Interviewer: The target is a bacterial protein of the ArsC family, or possibly one domain of it.

Its sequence is: MTIFCYPNCSTCKRAIAYLESNGISYSYRNIQTQRPDKRELEAIIRQSGKDSKKFFNTSGQVYRSLALKEKLSHLKDDQILELLSSDGMLVKRPLLVCEQGVLVGFKESEWDAFFIRRGDAS

The starting minibinder is: GYYNYYEDPEYFQKALRVIRRIVKKYFGKLSYEEIREEVKRELGDNYMPFNLLRILYILEAAQ

Modelled complex:
């Protein structure tokens, strides 16, 4: 399984601590310097079953400075995918990808339910 | 080289102003590569924020 993170992100640190404390193996990718390209990101979003707009880092500087919240409703899915693939800092992190699904952001209860279903958490 | 403009608010605002102006002025008149060269001329090679240019170009195309 792969986790996409930004090193100075507190929620990413909490997610990593969660994985390690539960003995869960993972591969780490820096979401800025080792970001998913458009094709990989499309596959991740499709696997998640979530709307592509859910993948934006809405607390991020670029998202807020460009007022993306007001603009996304006028964009087609391919344009949204182009935006998300243009800059890893636009993508919500942590982003966890494995065979069993995708987790976007860190919410302990959501992660507990996911890993209990997988059989990784006791 | 690489410049992390996310950690430089003054540069970020300057880059935003310059890119918006150039993209708005030349969209539909110049190619993306020609617009990129105009931005590069004004901001310089060492601090060219290619990601931000791409984002602003996509947003302009969507209007």
């Amino acid at each position: 399984m792969t986790i996409f993170c930004y090193p100075n992100c507190s929620t990413c640190k909490r997610a990593i601590a969660y994985l390690e404390s539960n003995g869960i193996s993972y591969s780490y990718r820096n979401i800025q310097t080792q970001r998913p390209d458009k094709r990989e990101l499309e596959a991740i979003i499709r696997q998640s079953g979530k709307d592509s707009k859910k993948f934006f880092n809405t607390s991020g500087q670029v998202y807020r400075s460009l007022a993306l919240k007001e603009k996304l409703s006028h964009l087609k899915d391919d344009q949204i995918l182009e935006l998300l693939s243009s800059d890893g800092m636009l993508v919500k992190r942590p982003l966890l990808v494995c065979e069993q699904g995708v987790l976007v952001g860190f919410k302990e209860s959501e992660w507990d339910a996911f890993f209990i279903r997988r059989g990784d958490a006791s | 080289g690489y410049y992390n403009y996310y950690e430089d608010p003054e540069y970020f605002q300057k880059a935003l102003r310059v890119i918006r102006r150039i993209v708005k002025k030349y969209f539909g008149k110049l190619s993306y590569e020609e617009i990129r060269e105009e931005v590069k001329r004004e901001l310089g090679d060492n601090y060219m924020p290619f990601n931000l240019l791409r984002i602003l170009y996509i947003l302009e195309a969507a209007q």

Where does the binder sit?

Designer: On a mostly helical site. The target's Val62, Leu66, Leu68, Leu83 and Leu90 form a hydrophobic patch, bordered by polar residues such as Gln32, Arg35, Glu82 and Asp87. The binder meets it with helices 1 and 3 and its N-terminal loop. All structures and changes in binding here are predicted, not measured.

Interviewer: Each step mutates the best binder so far, which we call the reference. What do I19S and I58T do?

Designer: They are predicted to strengthen binding, and both are kept. Position 19, in helix 1, has no stable target contact either way. In helix 3, Thr58 lies against the target's Glu82 and Leu83, as isoleucine does. Its methyl and hydroxyl may suit that half-polar edge, but the contacts don't explain the gain: binder Arg54 even loses its salt bridge to Glu82.

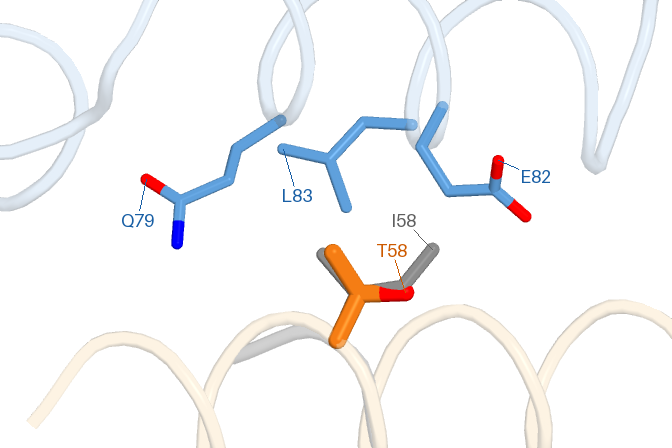
I58T beside target Gln79, Glu82 and Leu83, with the old side chain gray, the new one orange and target residues blue. These views use one predicted model apiece and draw its polar contacts as dashes; only those that persist from model to model count as bonds in the text.

Interviewer: What about Y5W, L52M and L59I?

Designer: Predicted binding is greatly reduced. Loop residue 5 loses its hydrogen bond to target Asp87, and position 52 its faint touch on Leu66. Ile59, in helix 3, keeps target Leu68 and reaches Lys71 but leaves Leu83, so its shape may fit the patch less well.

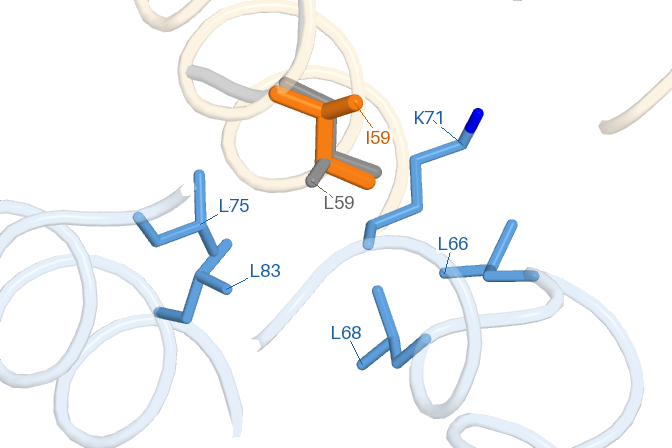
L59I with target Leu66, Leu68, Lys71, Leu75 and Leu83.

Interviewer: And R20Q with I55P?

Designer: That is a far poorer predicted binder. Gln20 gives up only glancing contacts. Pro55 meets target Leu66 and Ser86 but loses isoleucine's hold on Leu83 and Leu90. Lacking a backbone NH, proline may also disturb helix 3.

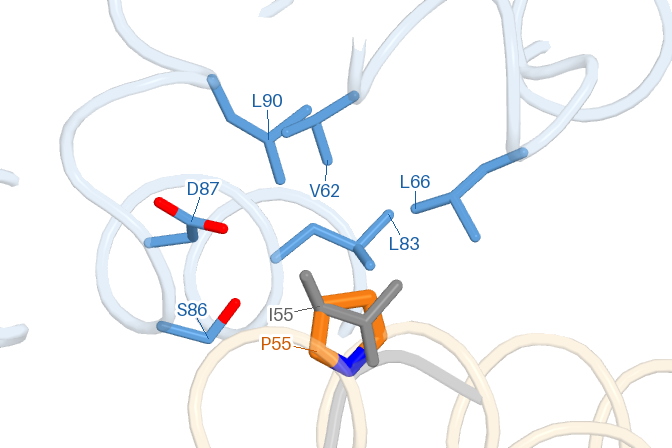
I55P facing target Leu66, Leu83, Ser86 and Leu90.

Interviewer: How do L16I, I55L and L56I fare?

Designer: They come out far behind in the prediction. In the reference, binder Leu16 and Leu56 rest on target Leu66, and Ile55 on Leu83, Ser86 and Leu90. The swaps only move a branch in each side chain, yet no reliable binding pose emerges, so there are no new contacts to compare.

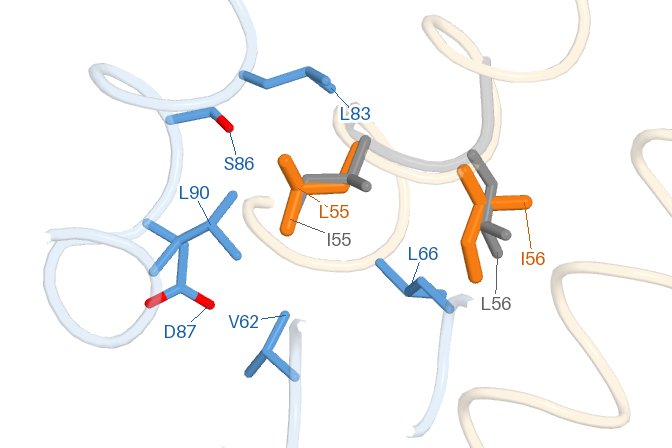
I55L and L56I near target Leu66, Leu83 and Leu90.

Interviewer: What happens with Y5M and P49V?

Designer: Predicted binding is improved, and both join the reference. Neither new residue holds the target, and position 5 gives up its hydrogen bond to Asp87. However, binder Arg54 regains its salt bridge to Glu82 and hydrogen-bonds to Ser85. Replacing Pro49 might help seat helix 3, though its effect isn't isolated.

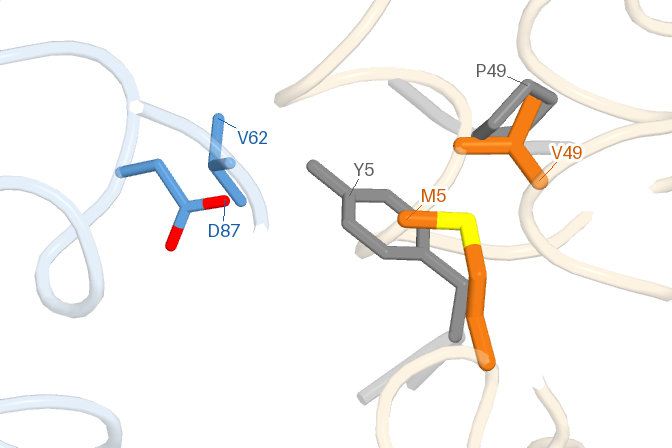
Y5M and P49V with target Val62 and Asp87.

Interviewer: How about Y3P, E7K and Y32F?

Designer: They come out ahead in the prediction and are carried forward. Pro3 in the loop and Phe32 in helix 2 make no lasting target contact, and Lys7 only grazes the target's Tyr6. The binder's own Tyr6 leaves Val62 to lean on Gln32 and Asp87, while Arg54 loses hydrogen bonds to Ser85 and Ser86. Any benefit looks indirect, perhaps through loop shape.

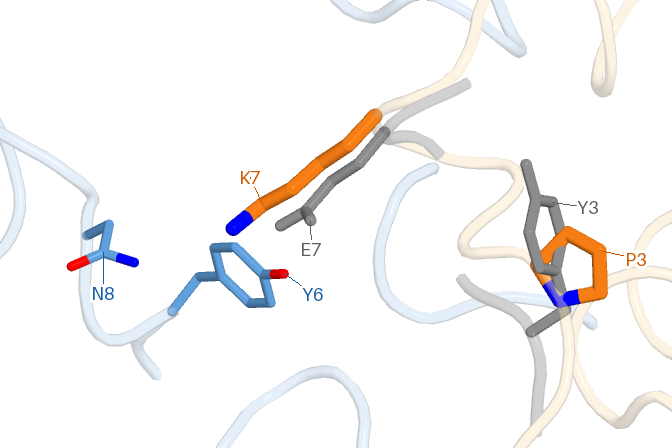
E7K and Y3P with target Tyr6 and Asn8.

Interviewer: What do T58N and A62T give?

Designer: A large drop in predicted binding. Thr58 sits against target Gln79, Glu82 and Leu83, whereas Asn58 only brushes the surface, perhaps for want of a methyl group. Binder Arg54 loses its salt bridge too. Thr62, late in helix 3, meets target Leu75 and Gln79 more fully than alanine, without rescuing the pair.

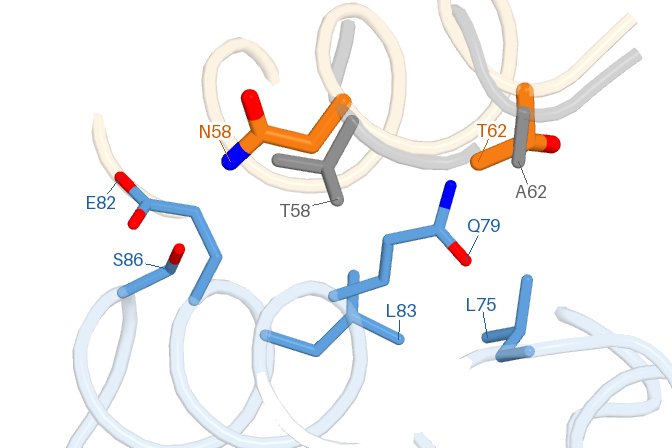
T58N and A62T beside target Leu75, Gln79, Glu82 and Leu83.

Interviewer: And M5D, Y6F and R20G?

Designer: The variant scores below the reference. Binder Tyr6 hydrogen-bonds to target Gln32 and Asp87 and rests on Met89. Phe6, without the hydroxyl, trades all that for a backbone hydrogen bond to Gln61. Asp5 makes no stable contact. Gly20 removes a positive charge near target Lys71, but may loosen helix 1.

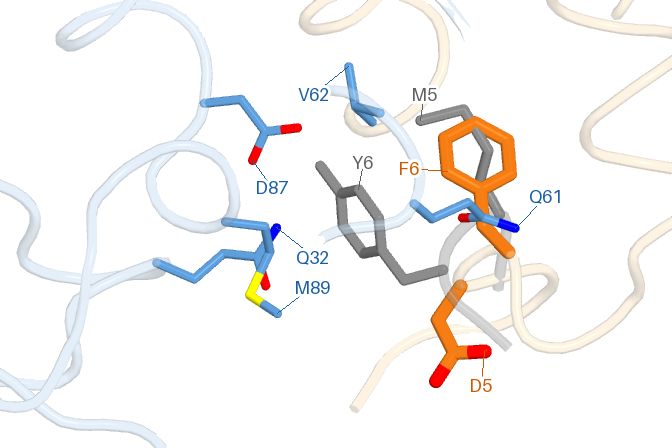
Y6F and M5D with target Gln32, Gln61, Asp87 and Met89.

Interviewer: What is the effect of N51D and T58K?

Designer: They are predicted to weaken binding sharply, although each forms a salt bridge: Asp51, in helix 3, with target Arg35, and Lys58 with Glu82. Asp51 also sits against the target's negative Asp87, where asparagine is neutral. Lys58 loses Gln79 and Leu83, and may compete with binder Arg54, whose bridge to Glu82 disappears.

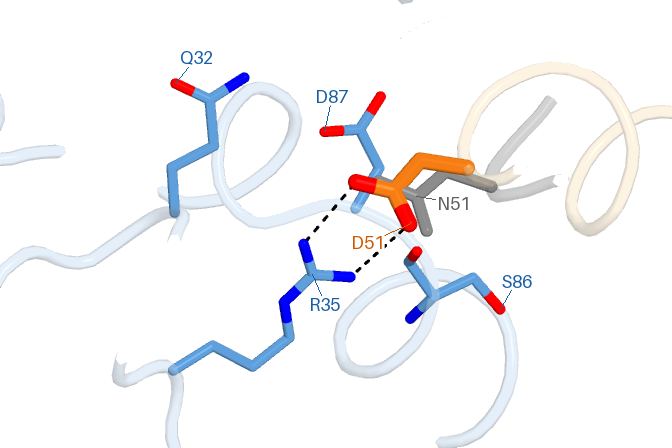
N51D among target Gln32, Arg35, Ser86 and Asp87.

Interviewer: What about Y6R, L16W and T58H?

Designer: This design falls far behind in the prediction, and it binds in a different pose. Arg6 makes a backbone hydrogen bond with target Lys71, Trp16 moves from Leu66 to Gln79, Glu82 and Leu83, and His58 shifts to Arg35 and Ser86. The bulkier side chains may not fit the original arrangement.

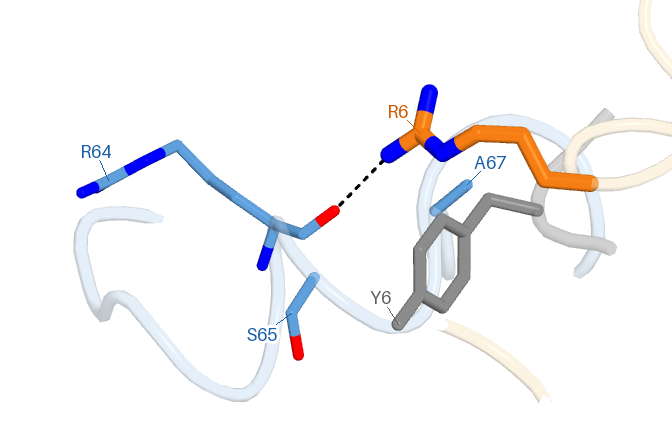
Y6R with target Arg64, Ser65 and Ala67, the old binder overlaid on the new pose.

Interviewer: How do Q13R and L16I compare?

Designer: Predicted binding is essentially unchanged, so the reference stays. In helix 1, Arg13 loses only a light touch on target Ser65, and Ile16 covers Leu66 as leucine does. Either aliphatic shape seems acceptable there, which points to positions 55 and 56 in the earlier step containing L16I.

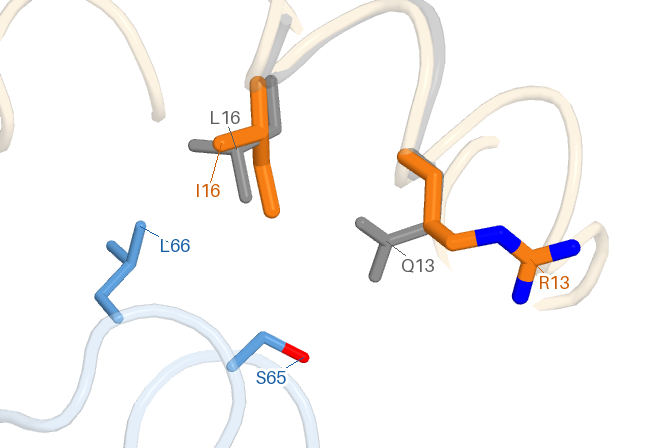
L16I and Q13R beside target Ser65 and Leu66.

Interviewer: And M5K, Y47S and R54E?

Designer: The result is a much poorer predicted binder, with an altered pose. Positions 5 and 47 lose only marginal contacts. Glu54 gives up the salt bridge to target Glu82 and the contact with Ser86, and just skims Gln79. Repulsion from Glu82 plausibly outweighs any attraction to the target's Arg35.

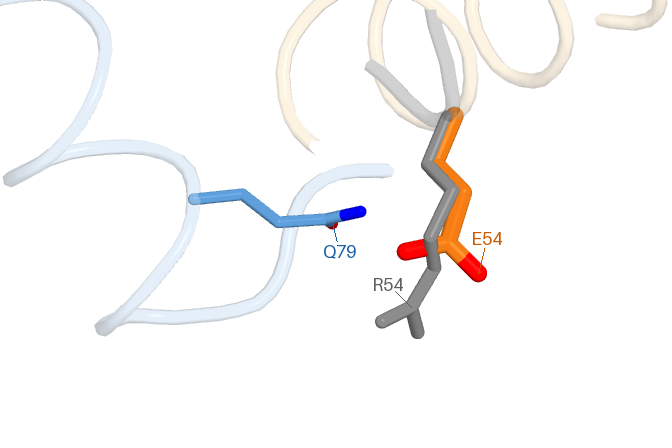
R54E near target Gln79, with the old binder overlaid on the new pose.

Interviewer: What do Y6H and I55L do?

Designer: They greatly reduce predicted binding. The shorter His6 keeps target Gln32 and Met89 but no longer reaches Asp87. Leu55 touches the same target residues as isoleucine: Leu66, Leu83, Ser86 and Leu90. Even so, binder Leu16 slips off Leu66 and Leu59 off Lys71, so the different branching may shift the fit. Either mutation could be responsible.

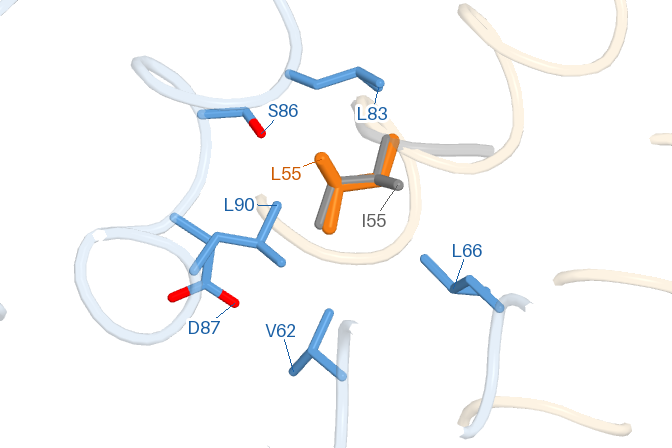
I55L against target Leu66, Leu83, Ser86 and Leu90.

Interviewer: How do N51L, L52F and R54N turn out?

Designer: This helix 3 variant scores far below the reference. Leu51 keeps target Ser86 and Asp87, but offers those polar groups only hydrocarbon. Phe52 adds packing on Val62 and Leu66. Asn54, short and uncharged, loses the bridge to Glu82, and binder Thr58 leaves that glutamate too. The extra hydrophobic contact apparently cannot compensate.

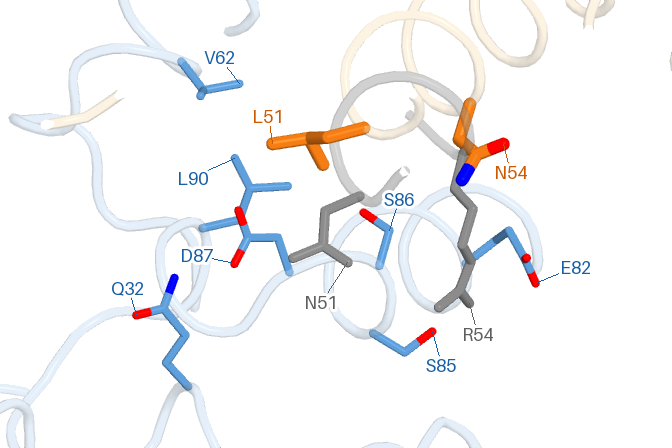
N51L and R54N with target Glu82, Ser86 and Asp87.

Interviewer: What about N51Q, R54K and T58H?

Designer: Predicted binding is again much reduced. Gln51 keeps target Asp87 but loses Ser86. Lys54 hydrogen-bonds to the Ser86 backbone without bridging to Glu82, suggesting that arginine's reach matters as well as its charge. His58 hydrogen-bonds to Glu82 but leaves Gln79 and Leu83, and binder Ile55 also loses Leu83.

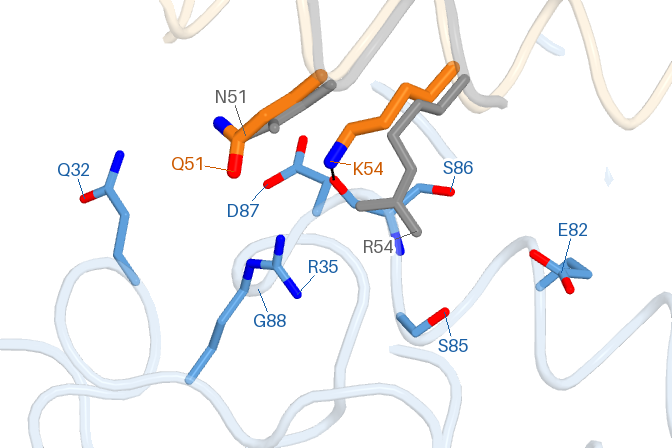
R54K and N51Q with target Arg35, Glu82, Ser86 and Asp87.

Interviewer: And F12L with A62N?

Designer: That pair comes out behind in the prediction. In helix 1, the Phe12 ring spans target Gln61, Val62 and Ser65, while the smaller leucine reaches only Gln61. Asn62 gains packing on target Leu75 and Gln79 and a hydrogen bond to the latter, so the lost ring is the more visible cost.

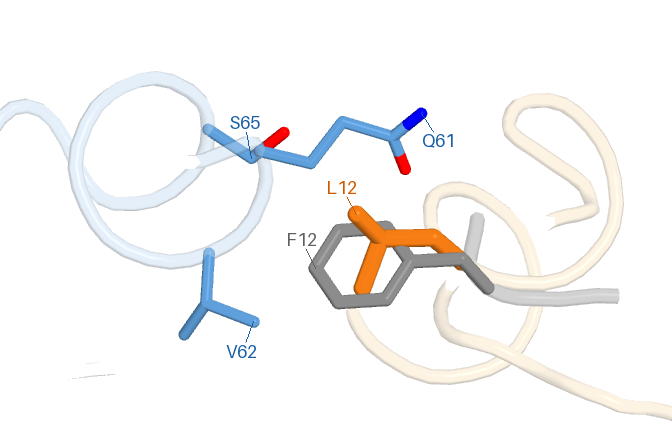
F12L beside target Gln61, Val62 and Ser65.

Interviewer: What comes of R20D and A62L?

Designer: They are predicted to weaken binding greatly. Asp20 removes the like-charge pairing with target Lys71 but forms no stable contact. Leu62 presses on Leu75 and Gln79, while binder Arg54 trades its salt bridge for a hydrogen bond to the Ser86 backbone. Extra bulk at 62 might nudge helix 3, though the contacts don't settle the cause.

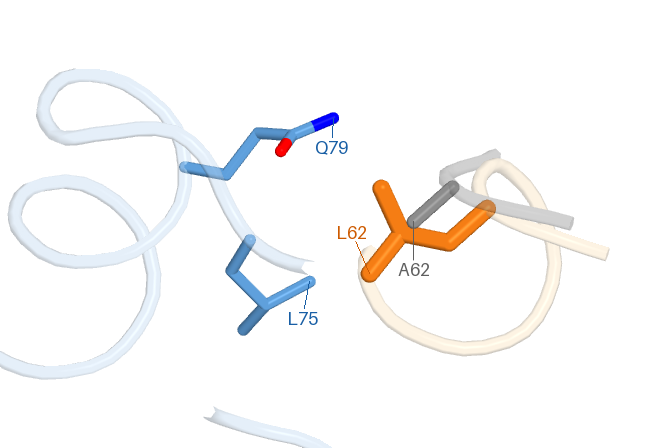
L62 from A62L beside target Leu75 and Gln79.

Interviewer: How about K7V, F12Y and I55W?

Designer: They score far below the reference. Val7 loses a faint contact, and Tyr12 keeps the ring's packing while adding a hydrogen bond to target Ser65. Trp55 spreads to Val62 and Asp87 and hydrogen-bonds to Ser86. But binder Tyr6, Leu16 and Asn51 lose packing on Gln32, Leu66 and Ser86 respectively, so the large indole may crowd its neighbours.

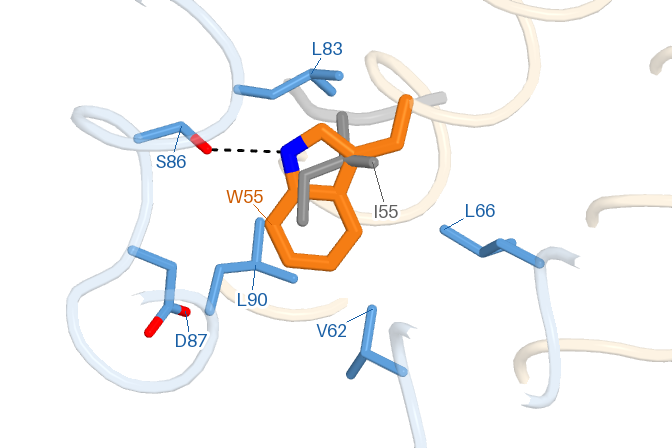
I55W among target Val62, Leu66, Leu83, Ser86, Asp87 and Leu90.

Interviewer: And Y6T with Q13N?

Designer: That makes a poorer predicted binder. Thr6 only grazes target Gln61, and seems too short to replace tyrosine's contacts with Gln32, Asp87 and Met89. Asn13 loses just a slight touch on Ser65, making position 6 the likelier cause.

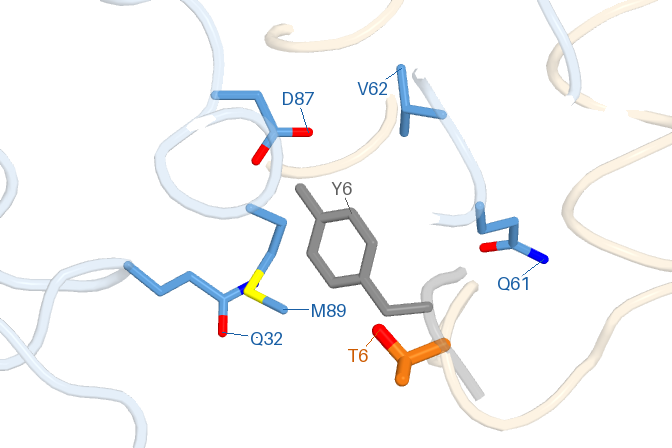
Y6T with target Gln32, Gln61, Asp87 and Met89.

Interviewer: Which design is best overall?

Designer: The one carrying Y3P, Y5M, E7K, I19S, Y32F, P49V and I58T. It is a far better predicted binder than the start, with a confidently modelled interface.

Its sequence is: GYPNMYKDPEYFQKALRVSRRIVKKYFGKLSFEEIREEVKRELGDNYMVFNLLRILYTLEAAQ

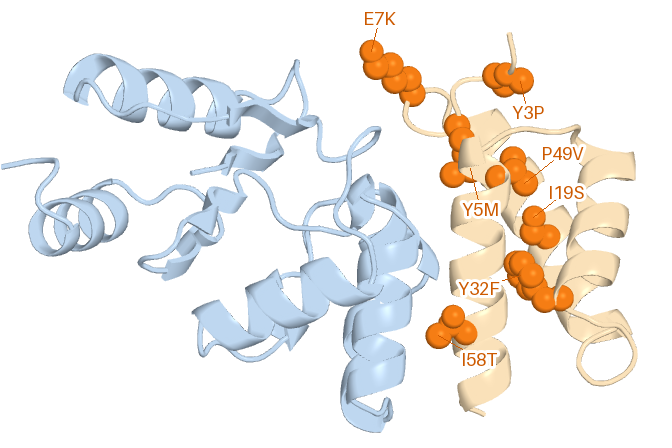
The final complex, with the target pale blue, the binder pale orange and side chains that differ from the start as orange spheres.

Interviewer: So what does this target want from a binder?

Designer: Every step combines mutations, so single-position preferences are inferences. The predictions favor a snug hydrophobic centre: binder Ile55 on target Leu66, Leu83 and Leu90, Leu59 on Leu68 and Leu83, leucine or isoleucine at 16 on Leu66, and the Phe12 ring across Gln61, Val62 and Ser65.

At the rim, they favor binder Tyr6, whose ring and hydroxyl engage target Gln32, Asp87 and Met89, and neutral Asn51 beside Ser86 and Asp87. Arg54 suits Glu82, although one improved design lacks that salt bridge. Position 58 seems to want a compact, branched residue such as threonine against Glu82 and Leu83.

The predictions argue against proline, leucine or tryptophan at 55, an acid at 51 or 54, long side chains at 58, replacing Tyr6, and enlarging Ala62. Added contacts often accompany poorer predicted binding, and most retained mutations lie outside the main contacts. The favored approach is to preserve the central fit and refine the binder around it.